Sequence changes in a minibinder against a Gemmiger formicilis helix-turn-helix protein

The target was a helix-turn-helix domain-containing protein from Gemmiger formicilis.

Target sequence: MNFGEKLKDLRTQKGWSQEELAKQMGVTRRTIGGYEAGTTYPRTRDMYAKLAELLETDVNYLMTENEEFMTEVGSFYGRRGQVQASEILSQTRELFAGGSLSEEDQKAFAIEMQRIFMDSKKVAREKFTPKKYRKNAEDNGT

Starting binder sequence: SKEEHNRRIARRLVRLLRWVAKREPKRFARKVARFLVRFFPKVMKPSEEQVRELEEELEEIIQ

Backbone model:
Amino acid sequence: MNFGEKLKDLRTQKGWSQEELAKQMGVTRRTIGGYEAGTTYPRTRDMYAKLAELLETDVNYLMTENEEFMTEVGSFYGRRGQVQASEILSQTRELFAGGSLSEEDQKAFAIEMQRIFMDSKKVAREKFTPKKYRKNAEDNGT
Amino acid sequence: SKEEHNRRIARRLVRLLRWVAKREPKRFARKVARFLVRFFPKVMKPSEEQVRELEEELEEIIQ
């Protein structure tokens, strides 16, 4: 189960509507709906911890590799980066729905995609002045 | 350079598809290849030539 599926499962087991969970979390119902649909993710580990407390589960059940990645993305690249990353995670999950890769191989693919995503953002943001970059940046400005 | 960075990312995508193709039938690998071709411009600003080069390299893997 992904994060959104876990959240929905735990919420419904507790007998709560999305509105009730949102009230307890201090967020909007739309935000809870986004979490459960996989279109948005909590920004911080503290938000995952609060969800785990409210839903009487372990935070590590809610936070796996994907959620750690989303938290890291949010820390370095903000909400906008997180939105882009969530789209990639969703599309990656749909990609494997009809395939025959083992769960472990699906994880390996996803981790590599996450690393590629971070690398693409890091260089674009942080390293604009290498000798080669300076020369080619002027050529590629158009 | 930006072009070199784009090519480095493209090479990682090619290696990733090659990894998939060893484990999956060509039909599924082709689905993955389409995903990677769409992924590339979402995270980079490649030229049309760089996208075409990636497409050709991926197609070579899945034939």
């Amino acid at each position: 189960m992904n994060f959104g599926e876990k959240l929905k499962d735990l919420r419904t087991q507790k007998g709560w509507s999305q509105e009730e969970l949102a009230k307890q979390m201090g967020v909007t119902r739309r935000t809870i709906g986004g979490y459960e649909a996989g279109t948005t993710y909590p920004r911080t580990r503290d938000m995952y911890a609060k969800l785990a407390e409210l839903l009487e589960t372990d935070v590590n059940y809610l936070m796996t590799e994907n959620e750690e990645f989303m938290t890291e993305v949010g820390s370095f690249y903000g909400r906008r980066g997180q939105v882009q990353a969530s789209e990639i995670l969703s599309q990656t999950r749909e990609l494997f729905a009809g395939g025959s890769l083992s769960e472990e191989d699906q994880k390996a693919f996803a981790i590599e995609m996450q690393r590629i995503f971070m690398d693409s953002k890091k260089v674009a943001r942080e390293k604009f002045t290498p000798k080669k970059y300076r020369k080619n940046a002027e050529d590629n400005g158009t | 350079s930006k072009e070199e960075h784009n090519r480095r990312i493209a090479r990682r995508l090619v290696r990733l598809l090659r990894w998939v193709a060893k484990r999956e039938p060509k039909r599924f690998a082709r689905k993955v290849a389409r995903f990677l071709v769409r992924f590339f411009p979402k995270v980079m600003k490649p030229s049309e030539e760089q996208v075409r080069e990636l497409e050709e390299e991926l197609e070579e893997i899945i034939q």

All structures and effects on binding reported here were computed predictions, and none was measured in a laboratory.

The complex between the target and the R23H mutant was predicted to be less tight than that of the starting design, which served as the first reference. Arg23, in the binder's first helix, had rested against target Leu101 and formed a salt bridge with target Asp105, whereas histidine made no steady contact. The shorter, mostly uncharged side chain probably could not reach or complement these residues. Binder Glu24 also came close to the like charge of target Asp105. The change was dropped.

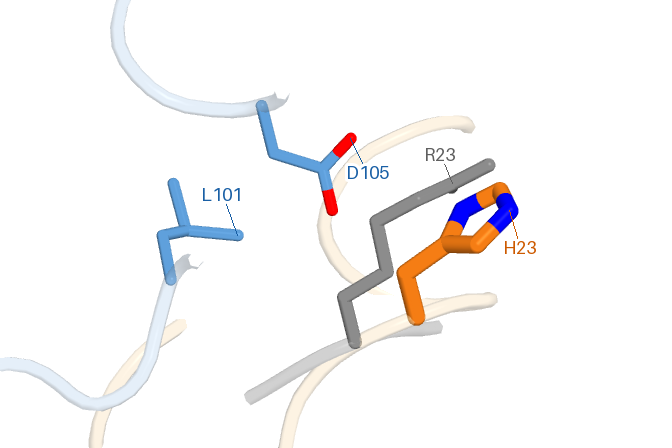
R23H is shown with target Leu101 and Asp105, with the old side chain in gray, the new one in orange and target residues in blue. The close-ups each come from a single predicted structure, whose polar contacts are dashed; some don't hold up in repeat predictions, and the text doesn't count them.

The prediction for L16Q with K31R amounted to a large setback, and the reference was kept. Binder Leu16 had packed against target Phe109, Glu112 and Met113, while Lys31, in the binder's second helix, had lain against target Leu95 and hydrogen-bonded to its backbone. The mutant could not be placed reliably on the target. A polar glutamine in a largely hydrophobic patch was a plausible cause, but the two changes were not separated.

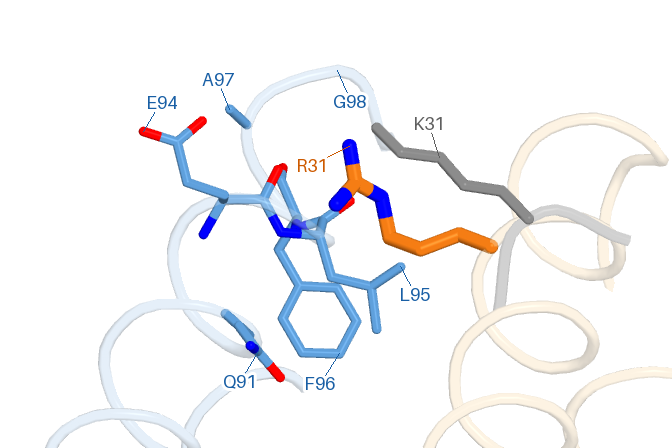
K31R is shown with the mutant laid onto the earlier design's pose, near target Gln91, Glu94, Leu95 and Phe96.

For the mutant carrying H5Q and R23V, predicted binding deteriorated sharply. In the reference, binder His5 had touched target Ser120 and Val123, at the opposite end of the first helix from Arg23. No dependable bound arrangement emerged for the mutant. Loosening both ends of the helix at once may have been responsible, and neither change was retained.

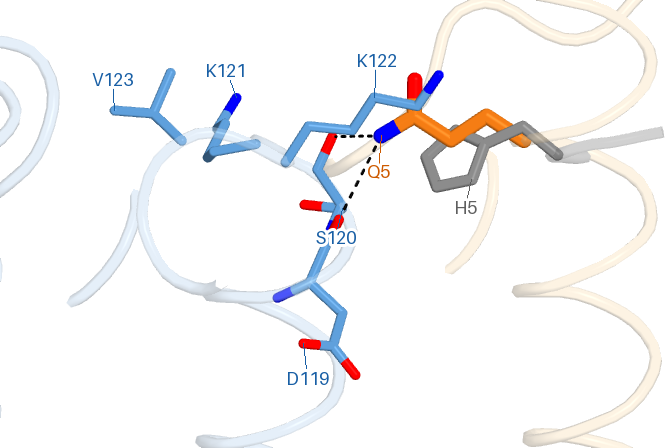
H5Q is shown with the target stretch from Asp119 to Val123.

Predicted binding by the F28L mutant surpassed that of the reference. Phe28, in the binder's second helix, had contacted target Leu95, Phe96 and Gly99, of which leucine kept only Phe96. Binder Trp19 and Val20 gained contacts with target Leu101 and Phe96, respectively, and the backbone of binder Arg23 hydrogen-bonded to target Ser100. In exchange, binder Trp19 left target Ala108, Arg23 lost its salt bridge, and binder Lys42 lost a hydrogen bond to target Gln91. The smaller side chain may have let the binder settle better against the neighboring target loop. This mutant became the reference.

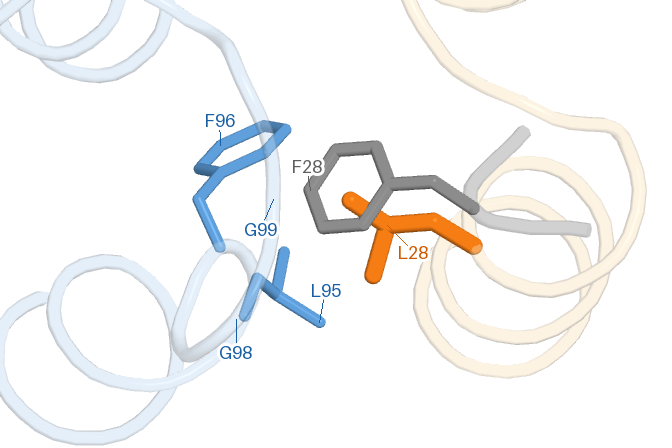
F28L is shown with target Leu95, Phe96, Gly98 and Gly99.

With K31A in place, computed binding fell steeply. Binder Lys31 had provided both packing and a hydrogen bond to the backbone at target Leu95, which alanine only grazed. The contacts that binder Trp19, Val20 and Arg23 had just gained also disappeared. This suggested that the long lysine side chain helped to position this end of the binder, and Lys31 was kept.

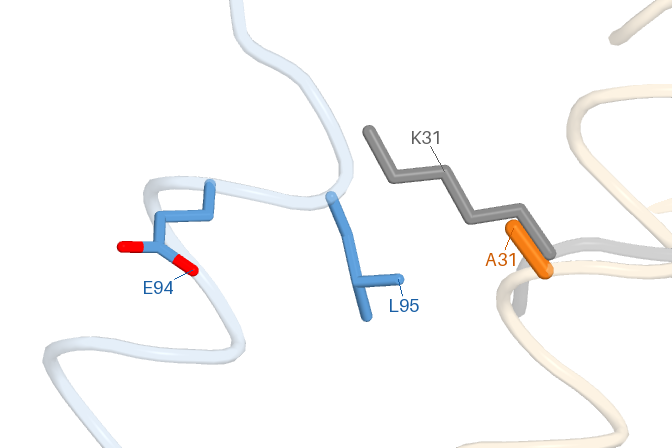
K31A is shown with target Glu94 and Leu95.

A mutant combining R23Q and L36A was built from the reference and was predicted to be much the weaker binder. Binder Arg23 had engaged target Ser100 and Leu101, and binder Leu36 had packed against target Met113. The mutant's position on the target was too uncertain for new contacts to be assigned. Either a weaker hold on the loop or the loss of hydrophobic bulk could have contributed, and both changes were discarded.

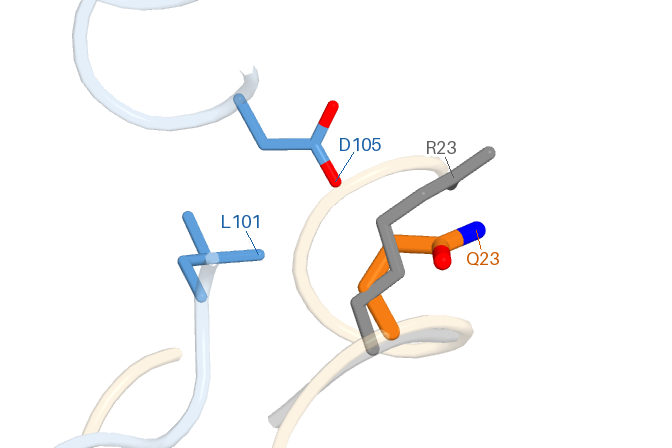
R23Q is shown with the mutant laid onto the earlier design's pose, near target Leu101 and Asp105.

The complex between the target and the E24V mutant was modelled as tighter than that of the reference. Glu24, in the loop after the binder's first helix, had lain along target Gly99, Ser100 and Leu101 and hydrogen-bonded to the latter two. Valine simply packed against Leu101. Binder Trp19 moved from that residue to target Ala108 and Phe109, and binder Val20 left target Phe96. Binder Arg23 traded its bond to target Ser100 for the salt bridge with target Asp105. A nonpolar side chain probably suited the leucine, and removing a negative charge near the aspartate may also have helped. E24V was carried forward with F28L.

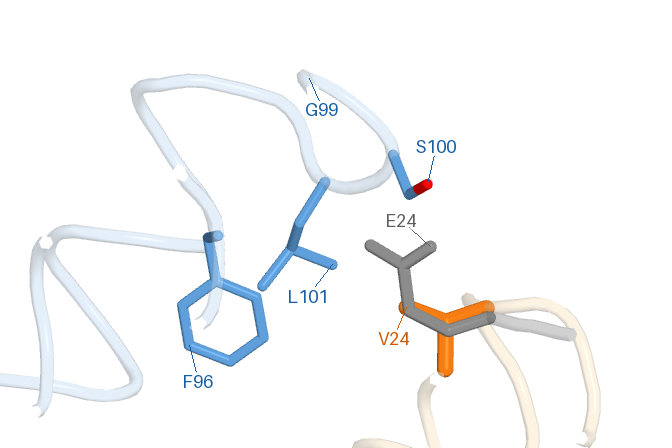
E24V is shown with target Phe96, Gly99, Ser100 and Leu101.

For F39Y together with E49D, the computed result was an improvement. Tyr39, in the binder's second helix, preserved the phenylalanine's contacts with target Ile88, Met113 and Ile116, and added packing against target Phe117 and a hydrogen bond to target Ser120. Position 49, in the binder's third helix, had no steady target contact before or after. Binder His5 gained a hydrogen bond to the backbone of target Ser120, while binder Ile9, Lys31 and Leu36 lost their packing against target Ile116, Leu95 and Met113, respectively. Tyrosine, which offered a hydroxyl without giving up the ring, was the likelier source of the gain, although it was not tested alone. Both changes entered the reference.

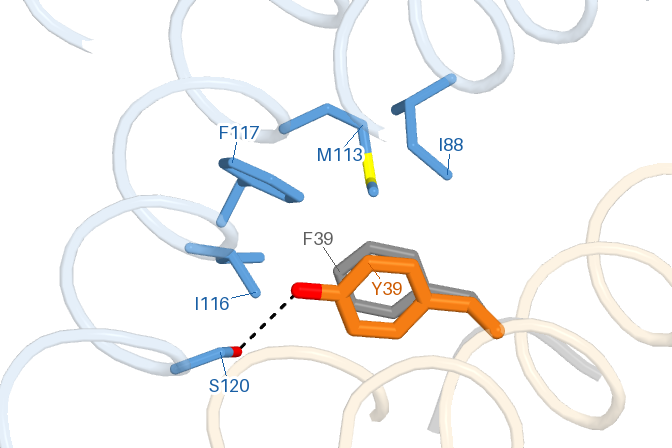
F39Y is shown with target Ile88, Met113, Ile116, Phe117 and Ser120.

For the P25R mutant, binding was expected to persist essentially unchanged. Pro25, in the binder loop, had only brushed target Ser100, and arginine found no lasting partner. The position appeared to contribute little to the interface, and the reference kept its proline.

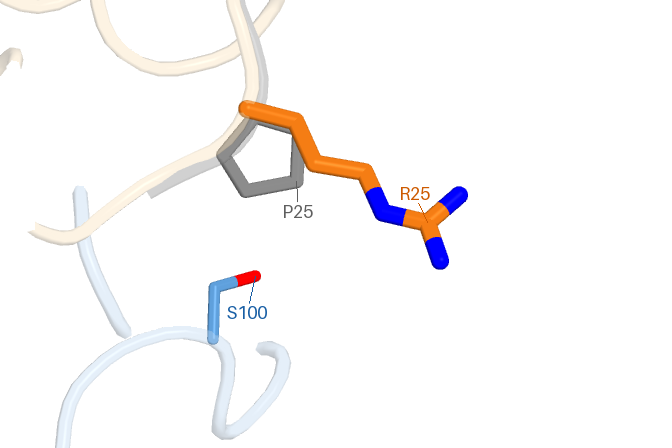
P25R is shown with target Ser100.

Modelled binding by the H5F mutant trailed that of the reference. Binder His5 had hydrogen-bonded to the backbone of target Asp119 and Ser120 and packed against target Val123. Phenylalanine touched the same residues but could form no such bonds, and binder Ile9 lost contact with target Ser120. Extra nonpolar surface apparently did not make up for the polar interactions of the histidine ring, and the change was not adopted.

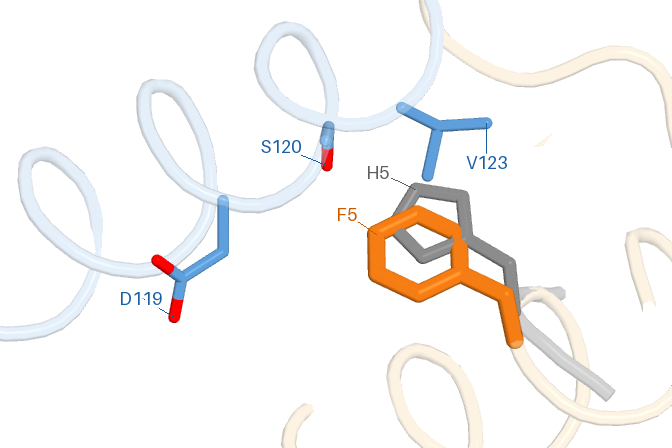
H5F is shown with target Asp119, Ser120 and Val123.

With S47N in place, predicted binding stayed about level. Neither serine nor asparagine at this binder loop position made steady contact with the target, consistent with a mild polar exchange away from the interface. The reference was unchanged.

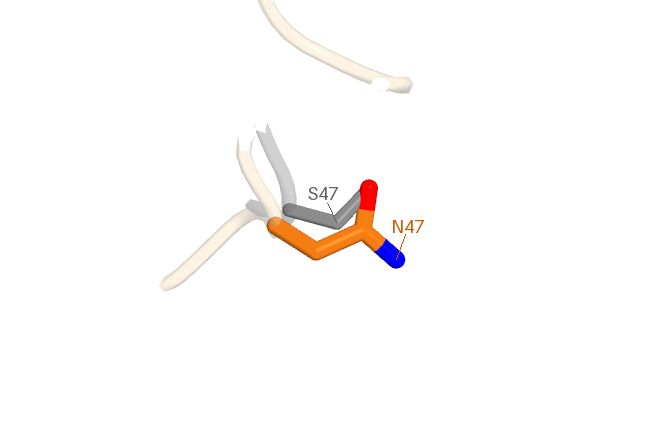
S47N is shown with no target residue close enough to be drawn.

The I9S mutant, made from the same reference, was computed to be a far weaker binder. Ile9, in the binder's first helix, had packed against target Asp119 and Ser120, whereas serine scarcely reached target Ile116 and Ser120. Binder His5 lost its hydrogen bonds to the target backbone, and binder Trp19 left target Phe109. New contacts from binder Val24 to target Ser100 and from binder Leu36 to target Met113 did not compensate. The bulk of isoleucine probably helped to seat this end of the helix, and it was retained.

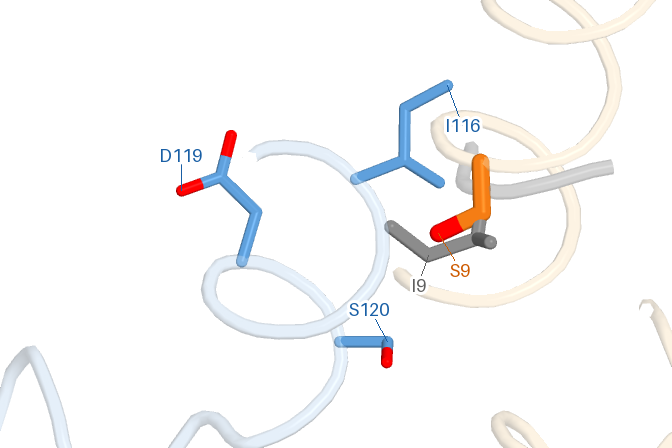
I9S is shown with target Ile116, Asp119 and Ser120.

The complex formed by the mutant carrying R12K and R23A was predicted to be much less tight than that of the reference. Binder Arg12 had formed salt bridges with target Glu112 and Asp119 while lying across target Ile116. Lysine kept the latter two partners but lost Glu112, perhaps because its single amino group could not span both acids. Binder Ala23 lost the salt bridge to target Asp105 and only skimmed target Ser100 and Leu101. Each change thus removed a charge pair, so their shares of the loss were unknown. Neither was kept.

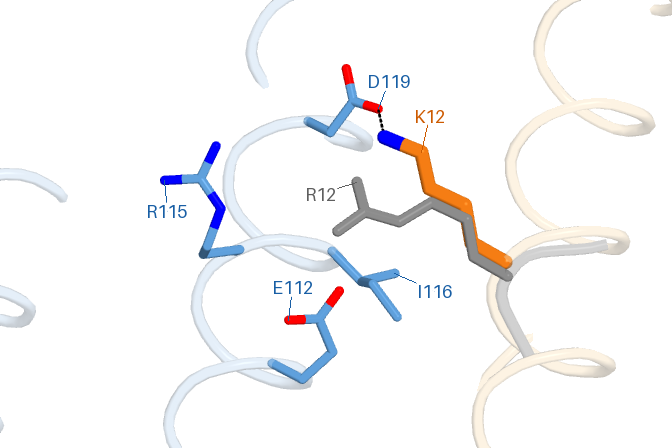
R12K is shown with target Glu112, Arg115, Ile116 and Asp119.

The modelled outcome for R23Y with L28M was a major setback. Binder Tyr23 made only glancing contact with target Ser100 and Leu101 and had no charge to offer target Asp105. Binder Met28 lay against target Ser100, in place of the leucine's contact with target Phe96, and binder Trp19 lost target Ala108. The missing salt bridge and the lost hydrophobic contacts could both have mattered, and the reference stood.

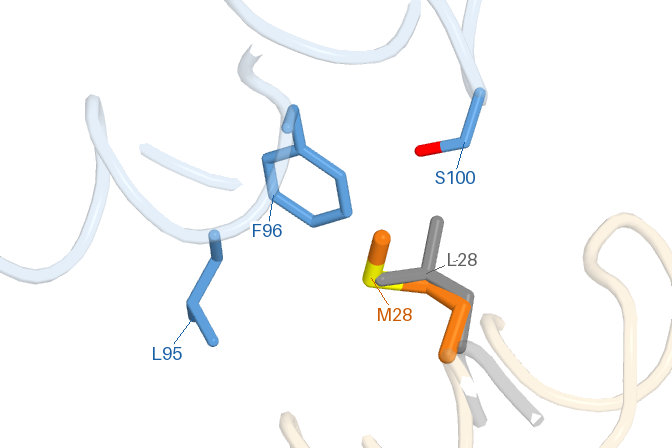
L28M is shown with target Leu95, Phe96 and Ser100.

For the mutant combining R12E and R23N, binding was predicted to deteriorate severely. No reliable complex was obtained, so only the old contacts could be interpreted. Glutamate at binder position 12 would have faced the like charges of target Glu112 and Asp119, and asparagine at binder position 23 could not have formed a salt bridge with target Asp105. A poor match to this acidic face was the probable explanation, and the pair was rejected.

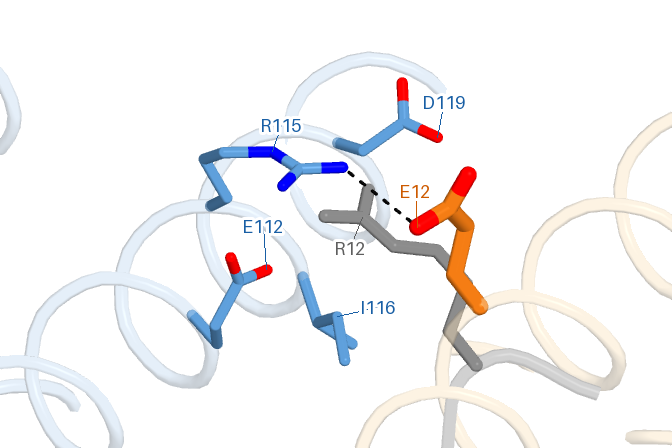
R12E is shown with target Glu112, Arg115, Ile116 and Asp119.

Computed binding by the L16F mutant lagged far behind that of the reference. Phenylalanine kept the contacts of binder Leu16 with target Phe109, Glu112 and Met113 and added target Ile116. However, binder Trp19, Arg23 and Val32 lost their packing against target Asp105, Leu101 and Leu95, respectively. The larger ring may have acted as a wedge in the middle of the interface, gaining contact locally while lifting other residues away. Leu16 was kept.

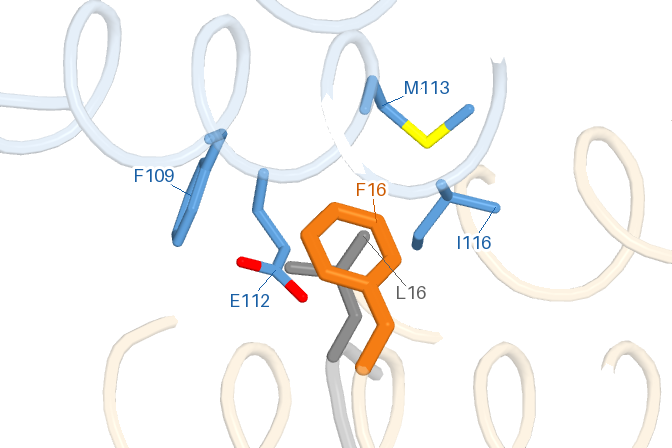
L16F is shown with target Phe109, Glu112, Met113 and Ile116.

The best design overall carried E24V, F28L, F39Y and E49D. It was predicted to bind far better than the starting design, and its interface was modelled with confidence.

Final binder sequence: SKEEHNRRIARRLVRLLRWVAKRVPKRLARKVARFLVRYFPKVMKPSEDQVRELEEELEEIIQ

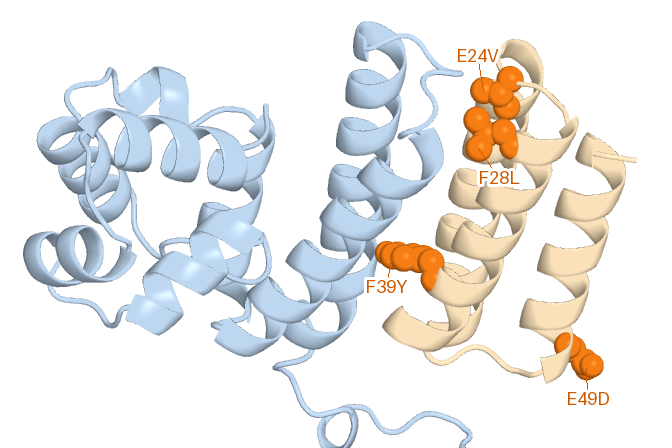
The whole final complex is shown with the target in pale blue, the binder in pale orange and the side chains that differ from the start as orange spheres.

Taken together, the predictions favored a hydrophobic core supplied by the binder's first two helices. Binder Leu13, Leu16, Trp19, Val20, Val32 and Phe35 covered a target surface built around Leu95, Phe109, Met113 and Ile116. Fit appeared to matter more than size, since leucine was preferred to phenylalanine at binder positions 16 and 28. Valine was preferred to glutamate at binder position 24, next to target Leu101, and tyrosine at binder position 39 probably helped by combining aromatic packing with a hydrogen bond to target Ser120.

Around this core, the predictions favored a hydrogen-bonding histidine at binder position 5, a bulky aliphatic residue at 9, and arginines at 12 and 23 facing the target's acidic Glu112, Asp119 and Asp105. Every mutant that replaced Arg23 had weaker predicted binding, while the evidence for Arg12 came only from paired changes. Binder Lys31 was strongly preferred to alanine when tested, although it had no steady contact in the final complex. The changes tried at binder positions 25 and 47 made little difference. The predictions argued against removing the binder's positive charges opposite the target's acids, shortening its side chains at positions 9 and 31, and crowding the center of the interface at position 16.